# A helical minibinder against a TerB family protein

The surface covered by this binder was mostly helical, with exposed leucine and methionine side chains set among charged residues and a loop along one edge. It belonged to a TerB family tellurite resistance protein from Cytophagales, and the sequence shown may be one domain of that protein.

Target sequence: MKFENRDIFEQIGTLFYAIAAEQHVKPLEVAELKMLISRDWLPRNLDQTKSFVSDETHFILTTLDTLQAAETPARAAFNQFVGFYKLHPEVFTSDLTQRILDTARDITRIFRADNPLDNANLVALKALFSPENVNS

Starting 93-residue minibinder: EEEEEEEEEEEEEEEEEDRKRLKRILKMILDTFEEFLDLAEKKNPKKRKKFKKRKKKVKKVKKKLKKSNPQVVAKKLNNLFIVNLKDIRELRK

Computed backbone of the complex, before any changes:
Amino acid sequence: MKFENRDIFEQIGTLFYAIAAEQHVKPLEVAELKMLISRDWLPRNLDQTKSFVSDETHFILTTLDTLQAAETPARAAFNQFVGFYKLHPEVFTSDLTQRILDTARDITRIFRADNPLDNANLVALKALFSPENVNS
Amino acid sequence: EEEEEEEEEEEEEEEEEDRKRLKRILKMILDTFEEFLDLAEKKNPKKRKKFKKRKKKVKKVKKKLKKSNPQVVAKKLNNLFIVNLKDIRELRK
Repeated sequence: MKFENRDIFEQIGTLFYAIAAEQHVKPLEVAELKMLISRDWLPRNLDQTKSFVSDETHFILTTLDTLQAAETPARAAFNQFVGFYKLHPEVFTSDLTQRILDTARDITRIFRADNPLDNANLVALKALFSPENVNS
Repeated sequence: EEEEEEEEEEEEEEEEEDRKRLKRILKMILDTFEEFLDLAEKKNPKKRKKFKKRKKKVKKVKKKLKKSNPQVVAKKLNNLFIVNLKDIRELRK
């Protein structure tokens, strides 16, 4: 079954929401999260004469608003992403998973910097994205 | 020659759709900067003048977005990101 970019990047936004909050995300935190994501996920050709524009950033950012309005628990959001990835790992290229990890590290450093061992979500993501963890 | 005109019209339509999409994304990002600066101003009264200056700059860039090529606006965003992301880290300390 094929998935449109909207479906994929809404799930990526769900993950970023979950990493930013252990319980809930406040309005200032949503604005901070959106700025961080906007920087990391803007088209890389912003300074060139030819623009290659995608809706990736739009799908991620609007998902954050939806999840905050619904007061979605962070654990439910994290489990939703993990479930989607396990069912459809083929839609996540290694370049995409690396972009996800880079942004997740940035979110963790800003939102959870006071606890250097509070990287359980990052450890889980690295294990999830690692092909060497397939036990057969 | 008619084939050349049709191909040129298709390129113009694709460029216009790309321009509209870029404007939409940039507007959303600029609105996010305003929201951050509004909330940051309330949380850090000592830096209120700094945040008000940045809000005026963001509003000028938003006006420019409506009238200009969005790539010009996109170039200005890099400076806004550098400055405001540093403020996020300072607010959390």

The binder's first helix ran from target D55, past H58 and L61, to target M35 and L28. Its third helix lay across target M35, R39 and L42 and reached I110. All structures and outcomes here were computed, with each verdict drawn from a predicted interface and none from an experiment. Each variant was made by swapping binder residues in the parent sequence, meaning the best design up to that point, and was judged against it.

## The middle of the interface and the D55 edge

K43M/F81M was predicted to weaken binding. Binder F81 had rested against target S38, R39 and L42, while binder K43 only grazed target L28. The variant could not be placed reliably on the target, leaving no new contacts to inspect. A flexible methionine may have filled the ring's site poorly, but the two swaps were not tested apart.

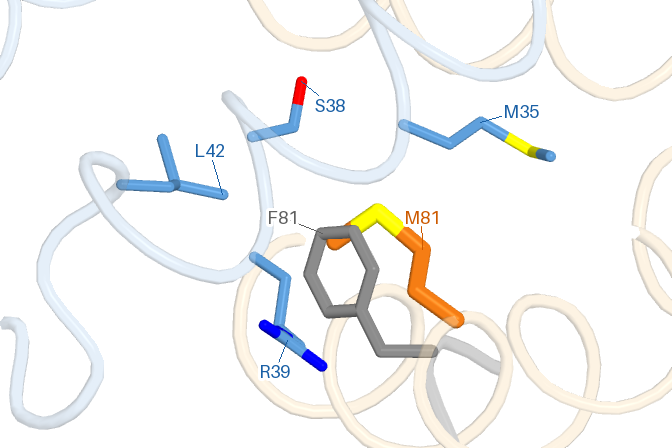
The binder's F81M swap beside target M35, S38, R39 and L42, with the old side chain in gray, the new one in orange and target residues in blue. Only one of the repeated predictions is pictured each time, with dashes for its possible hydrogen bonds; the discussion ignores those that don't recur across predictions.

R21N/M28Q was predicted to be harmless but brought no gain, so the parent sequence stayed. The short asparagine gave up binder R21's salt bridge to target D55 and its contact with target V53. Binder Q28 still lay against target L61 and now hydrogen bonded to target H58, where methionine had only packed. Binder R92 also gained a hydrogen bond to the backbone of target I110. The new bonds may have offset the lost charge pair.

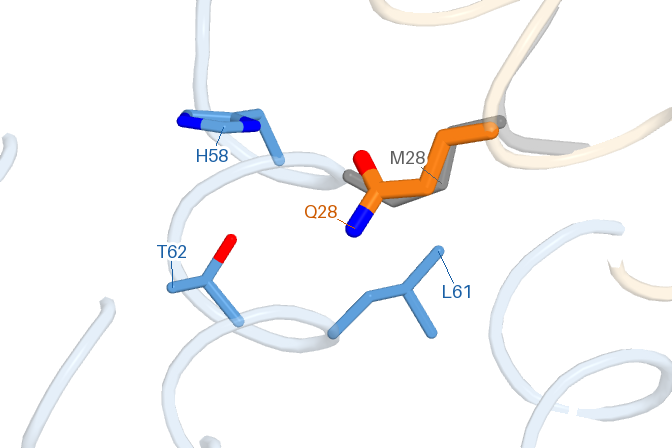
Binder M28Q with target H58, L61 and T62.

K43E/F81L was expected to help, and it became the parent sequence. Binder L81 kept target S38 and R39 but exchanged L42 for M35, and binder E43 settled more closely against target L28 than the lysine had. Elsewhere, binder F36 replaced binder E35 as a partner of target A31, and some packing on target D55 and H58 was lost. Leucine may have fitted the nonpolar cluster around target M35 better, although the glutamate could also have supplied the gain.

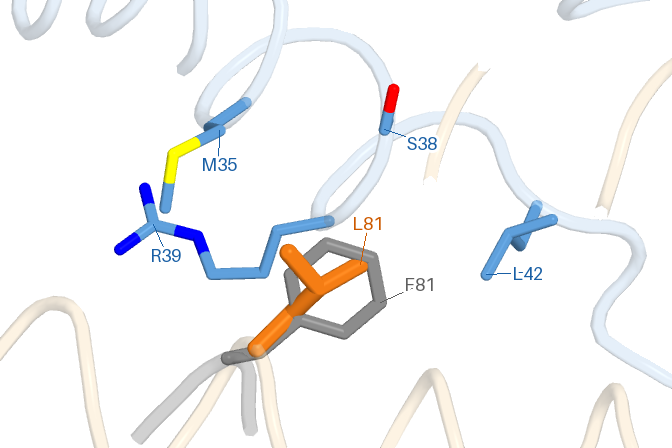
The F81L swap in the binder, shown with target M35, S38, R39 and L42.

F36I/L77I was predicted to weaken binding severely. Binder F36 had spanned target L28, A31, E32 and M35, whereas binder L77 just brushed target L42. No dependable model of the complex emerged. Loss of the ring was the likelier cause, since a shorter, beta-branched isoleucine cannot easily cover two turns of a helix.

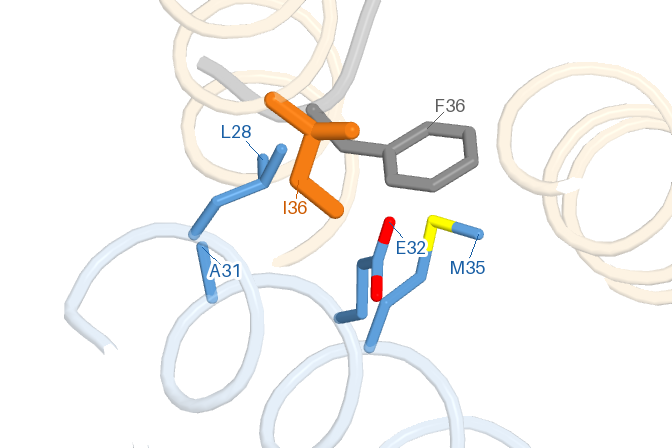
Binder F36I facing target L28, A31, E32 and M35.

With R19K/R21K, binding was predicted to strengthen, and both swaps were carried forward. Binder K21 formed the same salt bridge to target D55 as the arginine had, and binder position 19 made no lasting contact with either side chain. The contacts did not explain the improvement.

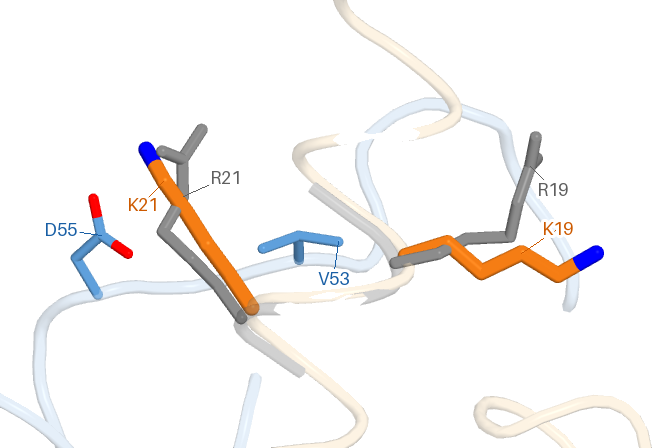
The binder swaps R21K and R19K, with target V53 and D55.

## The patch around target L28 and M35

F36V/E43D/N78H was expected to hurt badly. In the parent sequence, binder E43 now only skimmed target L28, and binder N78 lightly touched target R39 and L46, so F36 had by far the most packing to lose. The variant had no trustworthy bound arrangement. Valine was probably too small to replace the ring, though the other swaps may have contributed.

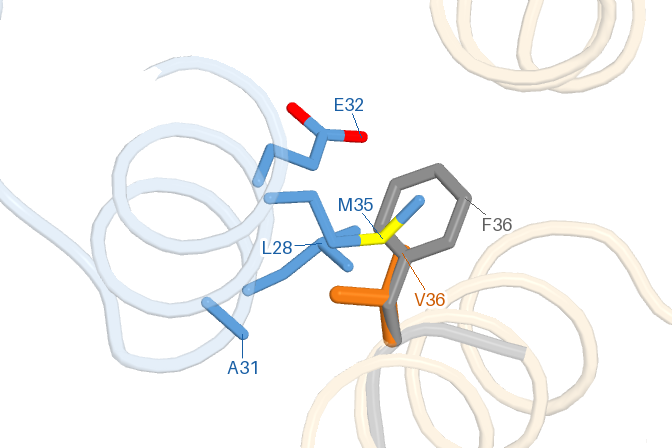
Binder F36V alongside target L28, A31, E32 and M35.

F33W/E43N was predicted to be very harmful. Binder F33 had pressed against target M35, with binder E43 out at the margin by target L28, and the altered binder found no convincing position. Target M35 was already surrounded by binder F36, L81 and L85, so there may have been no room for tryptophan's larger ring system.

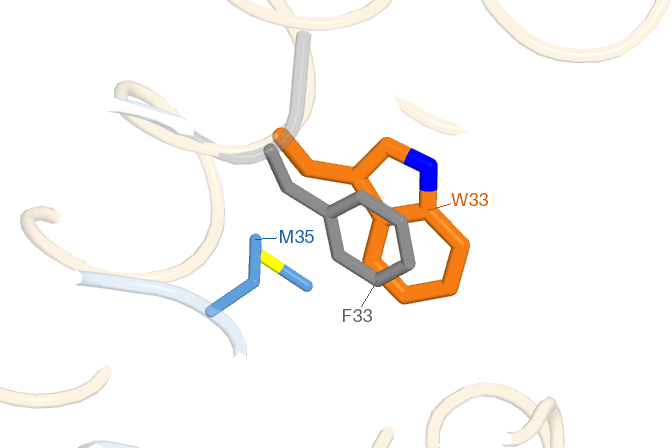
The binder's F33W swap next to target M35.

For L39F/R92I, the prediction was much weaker binding. Binder L39 had covered target P27 and L28. Binder R92 had lain along target I110 and F111 and hydrogen bonded to the I110 backbone, which an isoleucine side chain cannot do. Either that loss or crowding by the new phenylalanine could have been responsible, and the modelled complex was too uncertain to distinguish them.

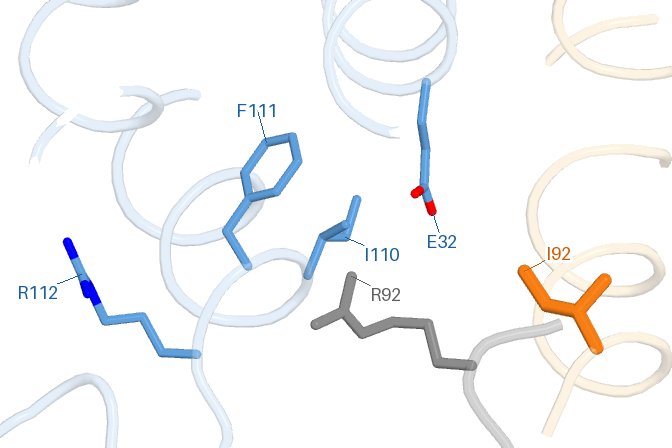
Binder R92I with target E32, I110, F111 and R112, the variant superimposed on the earlier design's pose.

## Packing beside target H58 and R39

E15D/I25N/A40D was expected to hurt greatly. Binder I25 had leaned on target H58, binder A40 sat at the fringe of target L28, and binder E15 had no consistent partner. No reliable placement survived the swaps. Asparagine and aspartate are costly to remove from water unless they find polar partners, which made the formerly nonpolar positions 25 and 40 the main suspects.

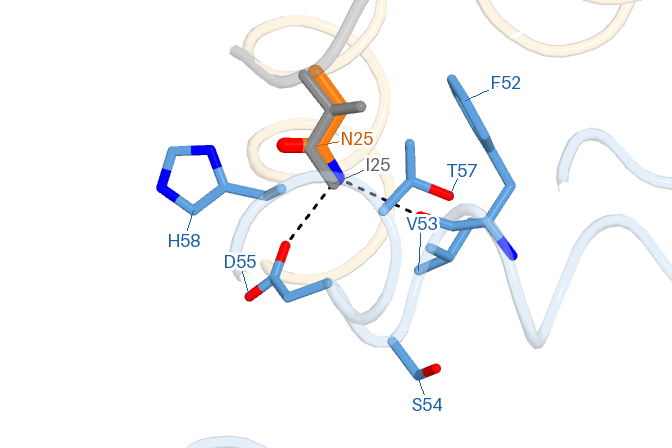
Binder I25N among target F52, V53, S54, D55, T57 and H58.

E43M/L85F was predicted to weaken binding sharply. Binder L85 had nestled among target M35, L36 and R39, a much closer engagement than that of binder E43 with target L28. The variant's binding mode was unresolved. A rigid ring may have been too bulky for the leucine's site, although methionine at binder position 43 could not be cleared of blame.

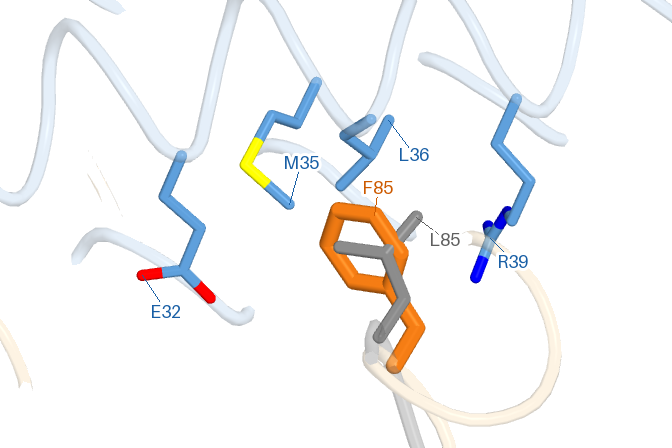
The L85F swap in the binder, with target E32, M35, L36 and R39.

L22S/L85K was predicted to be harmful. Binder K85 reached target D106 to form a salt bridge, but it lost the leucine's packing on target M35 and L36 and brought a positive charge close to target R39. Binder S22 kept the contact with target F52 and added V53. Farther off, binder R92 paired with target E29, and binder T32 left target A31. The new salt bridges apparently did not repay the lost nonpolar packing and the charge repulsion.

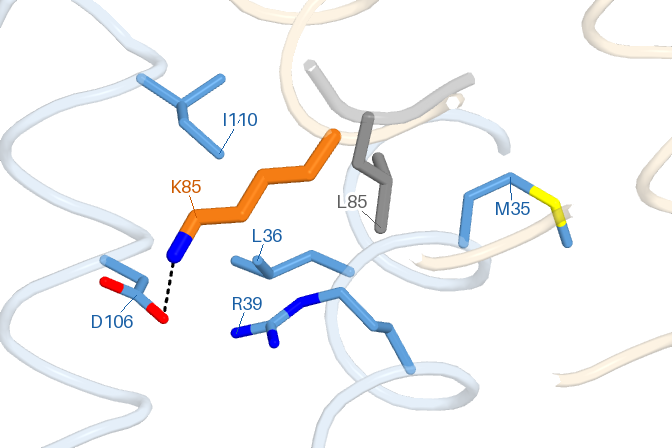
Binder L85K with target M35, L36, R39, D106 and I110.

## The target loop and its neighbouring helices

F33W/Q71Y was expected to hurt severely. Binder Q71 had made only glancing contact with target Q48 in the loop, while binder F33 lay on target M35. The variant could not be positioned with any certainty. Both variants containing W33 had now behaved this way with different companion swaps, which pointed toward the tryptophan without isolating it.

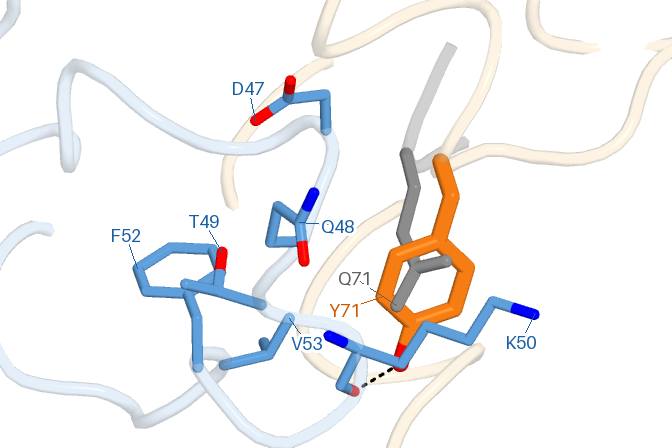
Binder Q71Y near target D47, Q48, T49, K50, F52 and V53.

E15Y/M28R/T32I was predicted to strengthen binding greatly, and it became the new parent sequence. Binder R28 retained the methionine's packing on target L61 while adding hydrogen bonds to target H58 and T62 and a salt bridge to target D65. Arginine suits such a site because its aliphatic stem can lie on a leucine while its charged tip reaches polar groups beyond. Binder Y15 met target Q48, where the glutamate had held nothing. Binder I32 kept target K34 but lost A31, and binder L26 picked up target L42. The arginine network was the most persuasive explanation, but the gain belonged to the three swaps together.

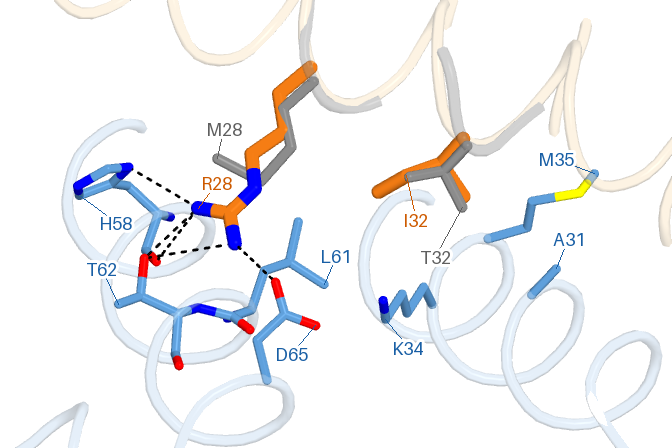
Binder M28R and T32I with target A31, K34, M35, H58, L61, T62 and D65.

Y15L/Q71Y was predicted to leave binding about the same and was not kept. Binder L15 lost the contact with target Q48, and binder Y71 rested on target L46 just as the glutamine had. This suggested that binder Y15 contributed little, and that tyrosine at position 71 had not been the main problem in F33W/Q71Y.

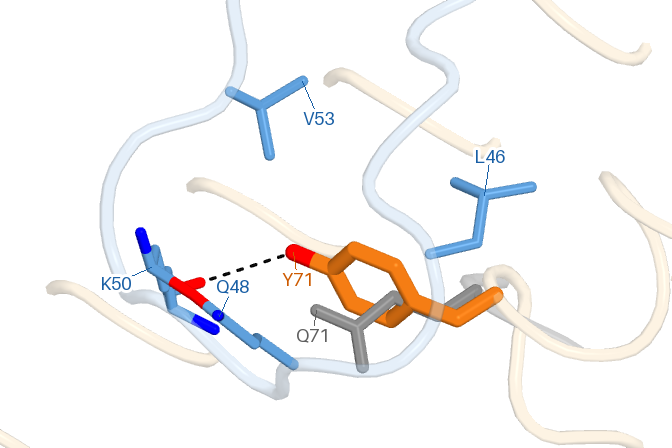
The binder's Q71Y swap with target L46, Q48, K50 and V53.

Q71I/L81P was predicted to be highly harmful. Binder P81 held none of the leucine's contacts with target M35, S38 and R39, and binder position 71 moved from target L46 to F52. The binder as a whole shifted: its F36 came away from target L28 and A31, and its L26 from target L42. Binder L22, I29 and I32 found target P43, T57 and L61, respectively, without making up the loss. Proline lacks the backbone hydrogen that a helix needs, so it plausibly distorted the third helix as well as removing packing.

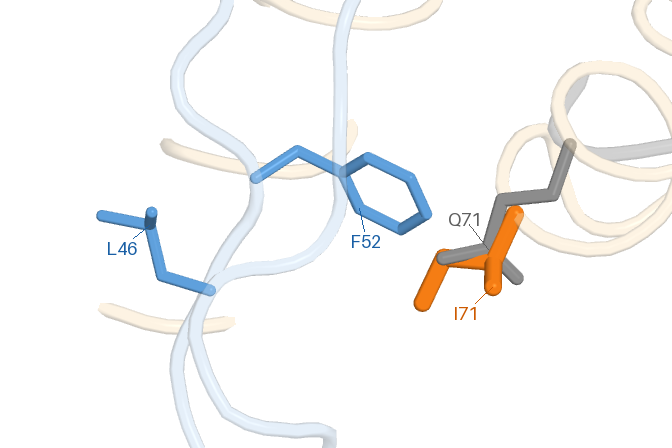
Binder Q71I with target L46 and F52.

R28K/F36H/L81I was expected to weaken binding markedly. It altered the binder's links to target H58, T62 and D65, its cover over target L28 through M35, and its packing by target S38 and R39, and no credible complex remained. Lysine offers fewer hydrogen bonds than arginine, histidine is smaller and more polar than phenylalanine, and isoleucine branches nearer the backbone than leucine. Any of these differences could have mattered.

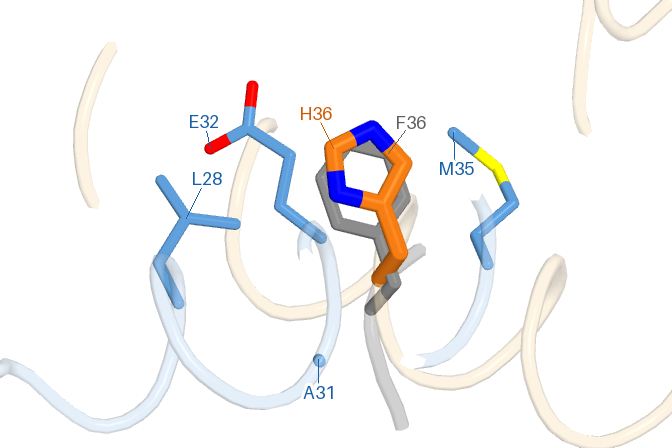
Binder F36H opposite target L28, A31, E32 and M35.

D18N/I25L was predicted to be helpful, and both swaps were kept. Binder D18 had hovered at the edge of target K50 and S51, whereas the neutral asparagine lay against target F52. Binder L25 preserved the contacts with target T57 and H58 and added S54, which binder L22 now reached too. This stretch of helix seemed to seat more closely, perhaps aided by leucine's shape and greater helix preference, though neither swap was tested alone.

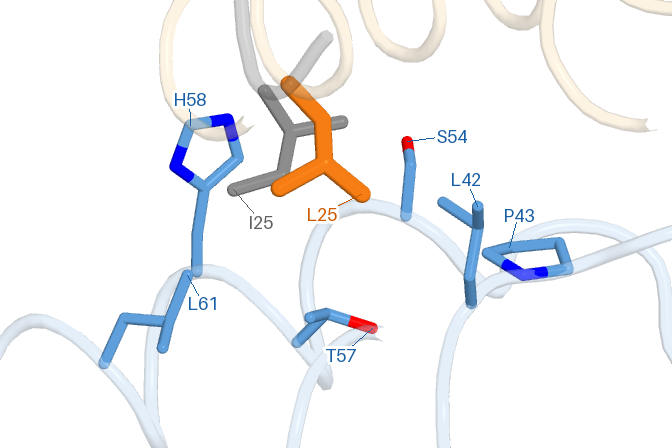
Binder I25L with target L42, P43, S54, T57, H58 and L61.

## The interface as a whole

That variant was the best design overall, predicted to bind far more strongly than the start. It combined K43E/F81L, R19K/R21K, E15Y/M28R/T32I and D18N/I25L.

Final sequence: EEEEEEEEEEEEEEYEENKKKLKRLLKRILDIFEEFLDLAEKENPKKRKKFKKRKKKVKKVKKKLKKSNPQVVAKKLNNLLIVNLKDIRELRK

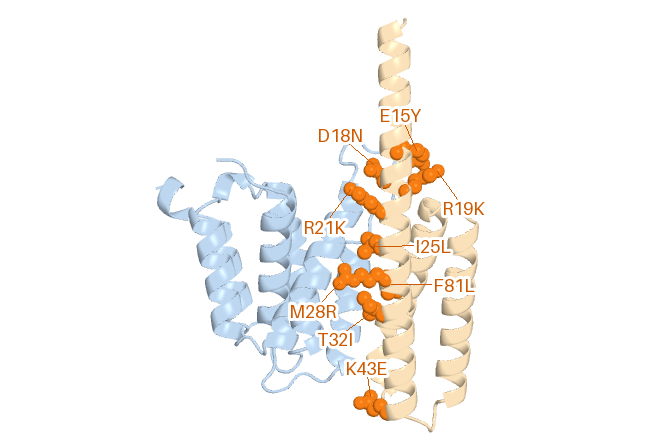
The whole final complex, with the target in pale blue, the binder in pale orange and side chains that differ from the start as orange spheres.

The predictions favored a closely fitted nonpolar cluster around target M35, built from phenylalanines at binder positions 33 and 36 and leucines at 81 and 85. Binder I32 and L39 extended that surface toward target K34 and L28. On the neighbouring target helix, they favored a leucine at binder position 25 against target T57 and H58, and an arginine at binder position 28 that crossed target L61 to reach T62 and D65. Complementary charges lined the rim, with binder K21 at target D55 and binder R89 and R92 at target E32 in the final model. Binder positions 15 and 71, facing the loop, appeared more forgiving.

Because the swaps always came in groups, each preference remained an inference. On that evidence, the predictions argued against smaller or more polar replacements for binder F36, extra bulk at binder positions 33 and 85, and proline within the third helix. They also disfavored polar residues at binder positions 25 and 40, and a positive charge at binder position 85 beside target R39.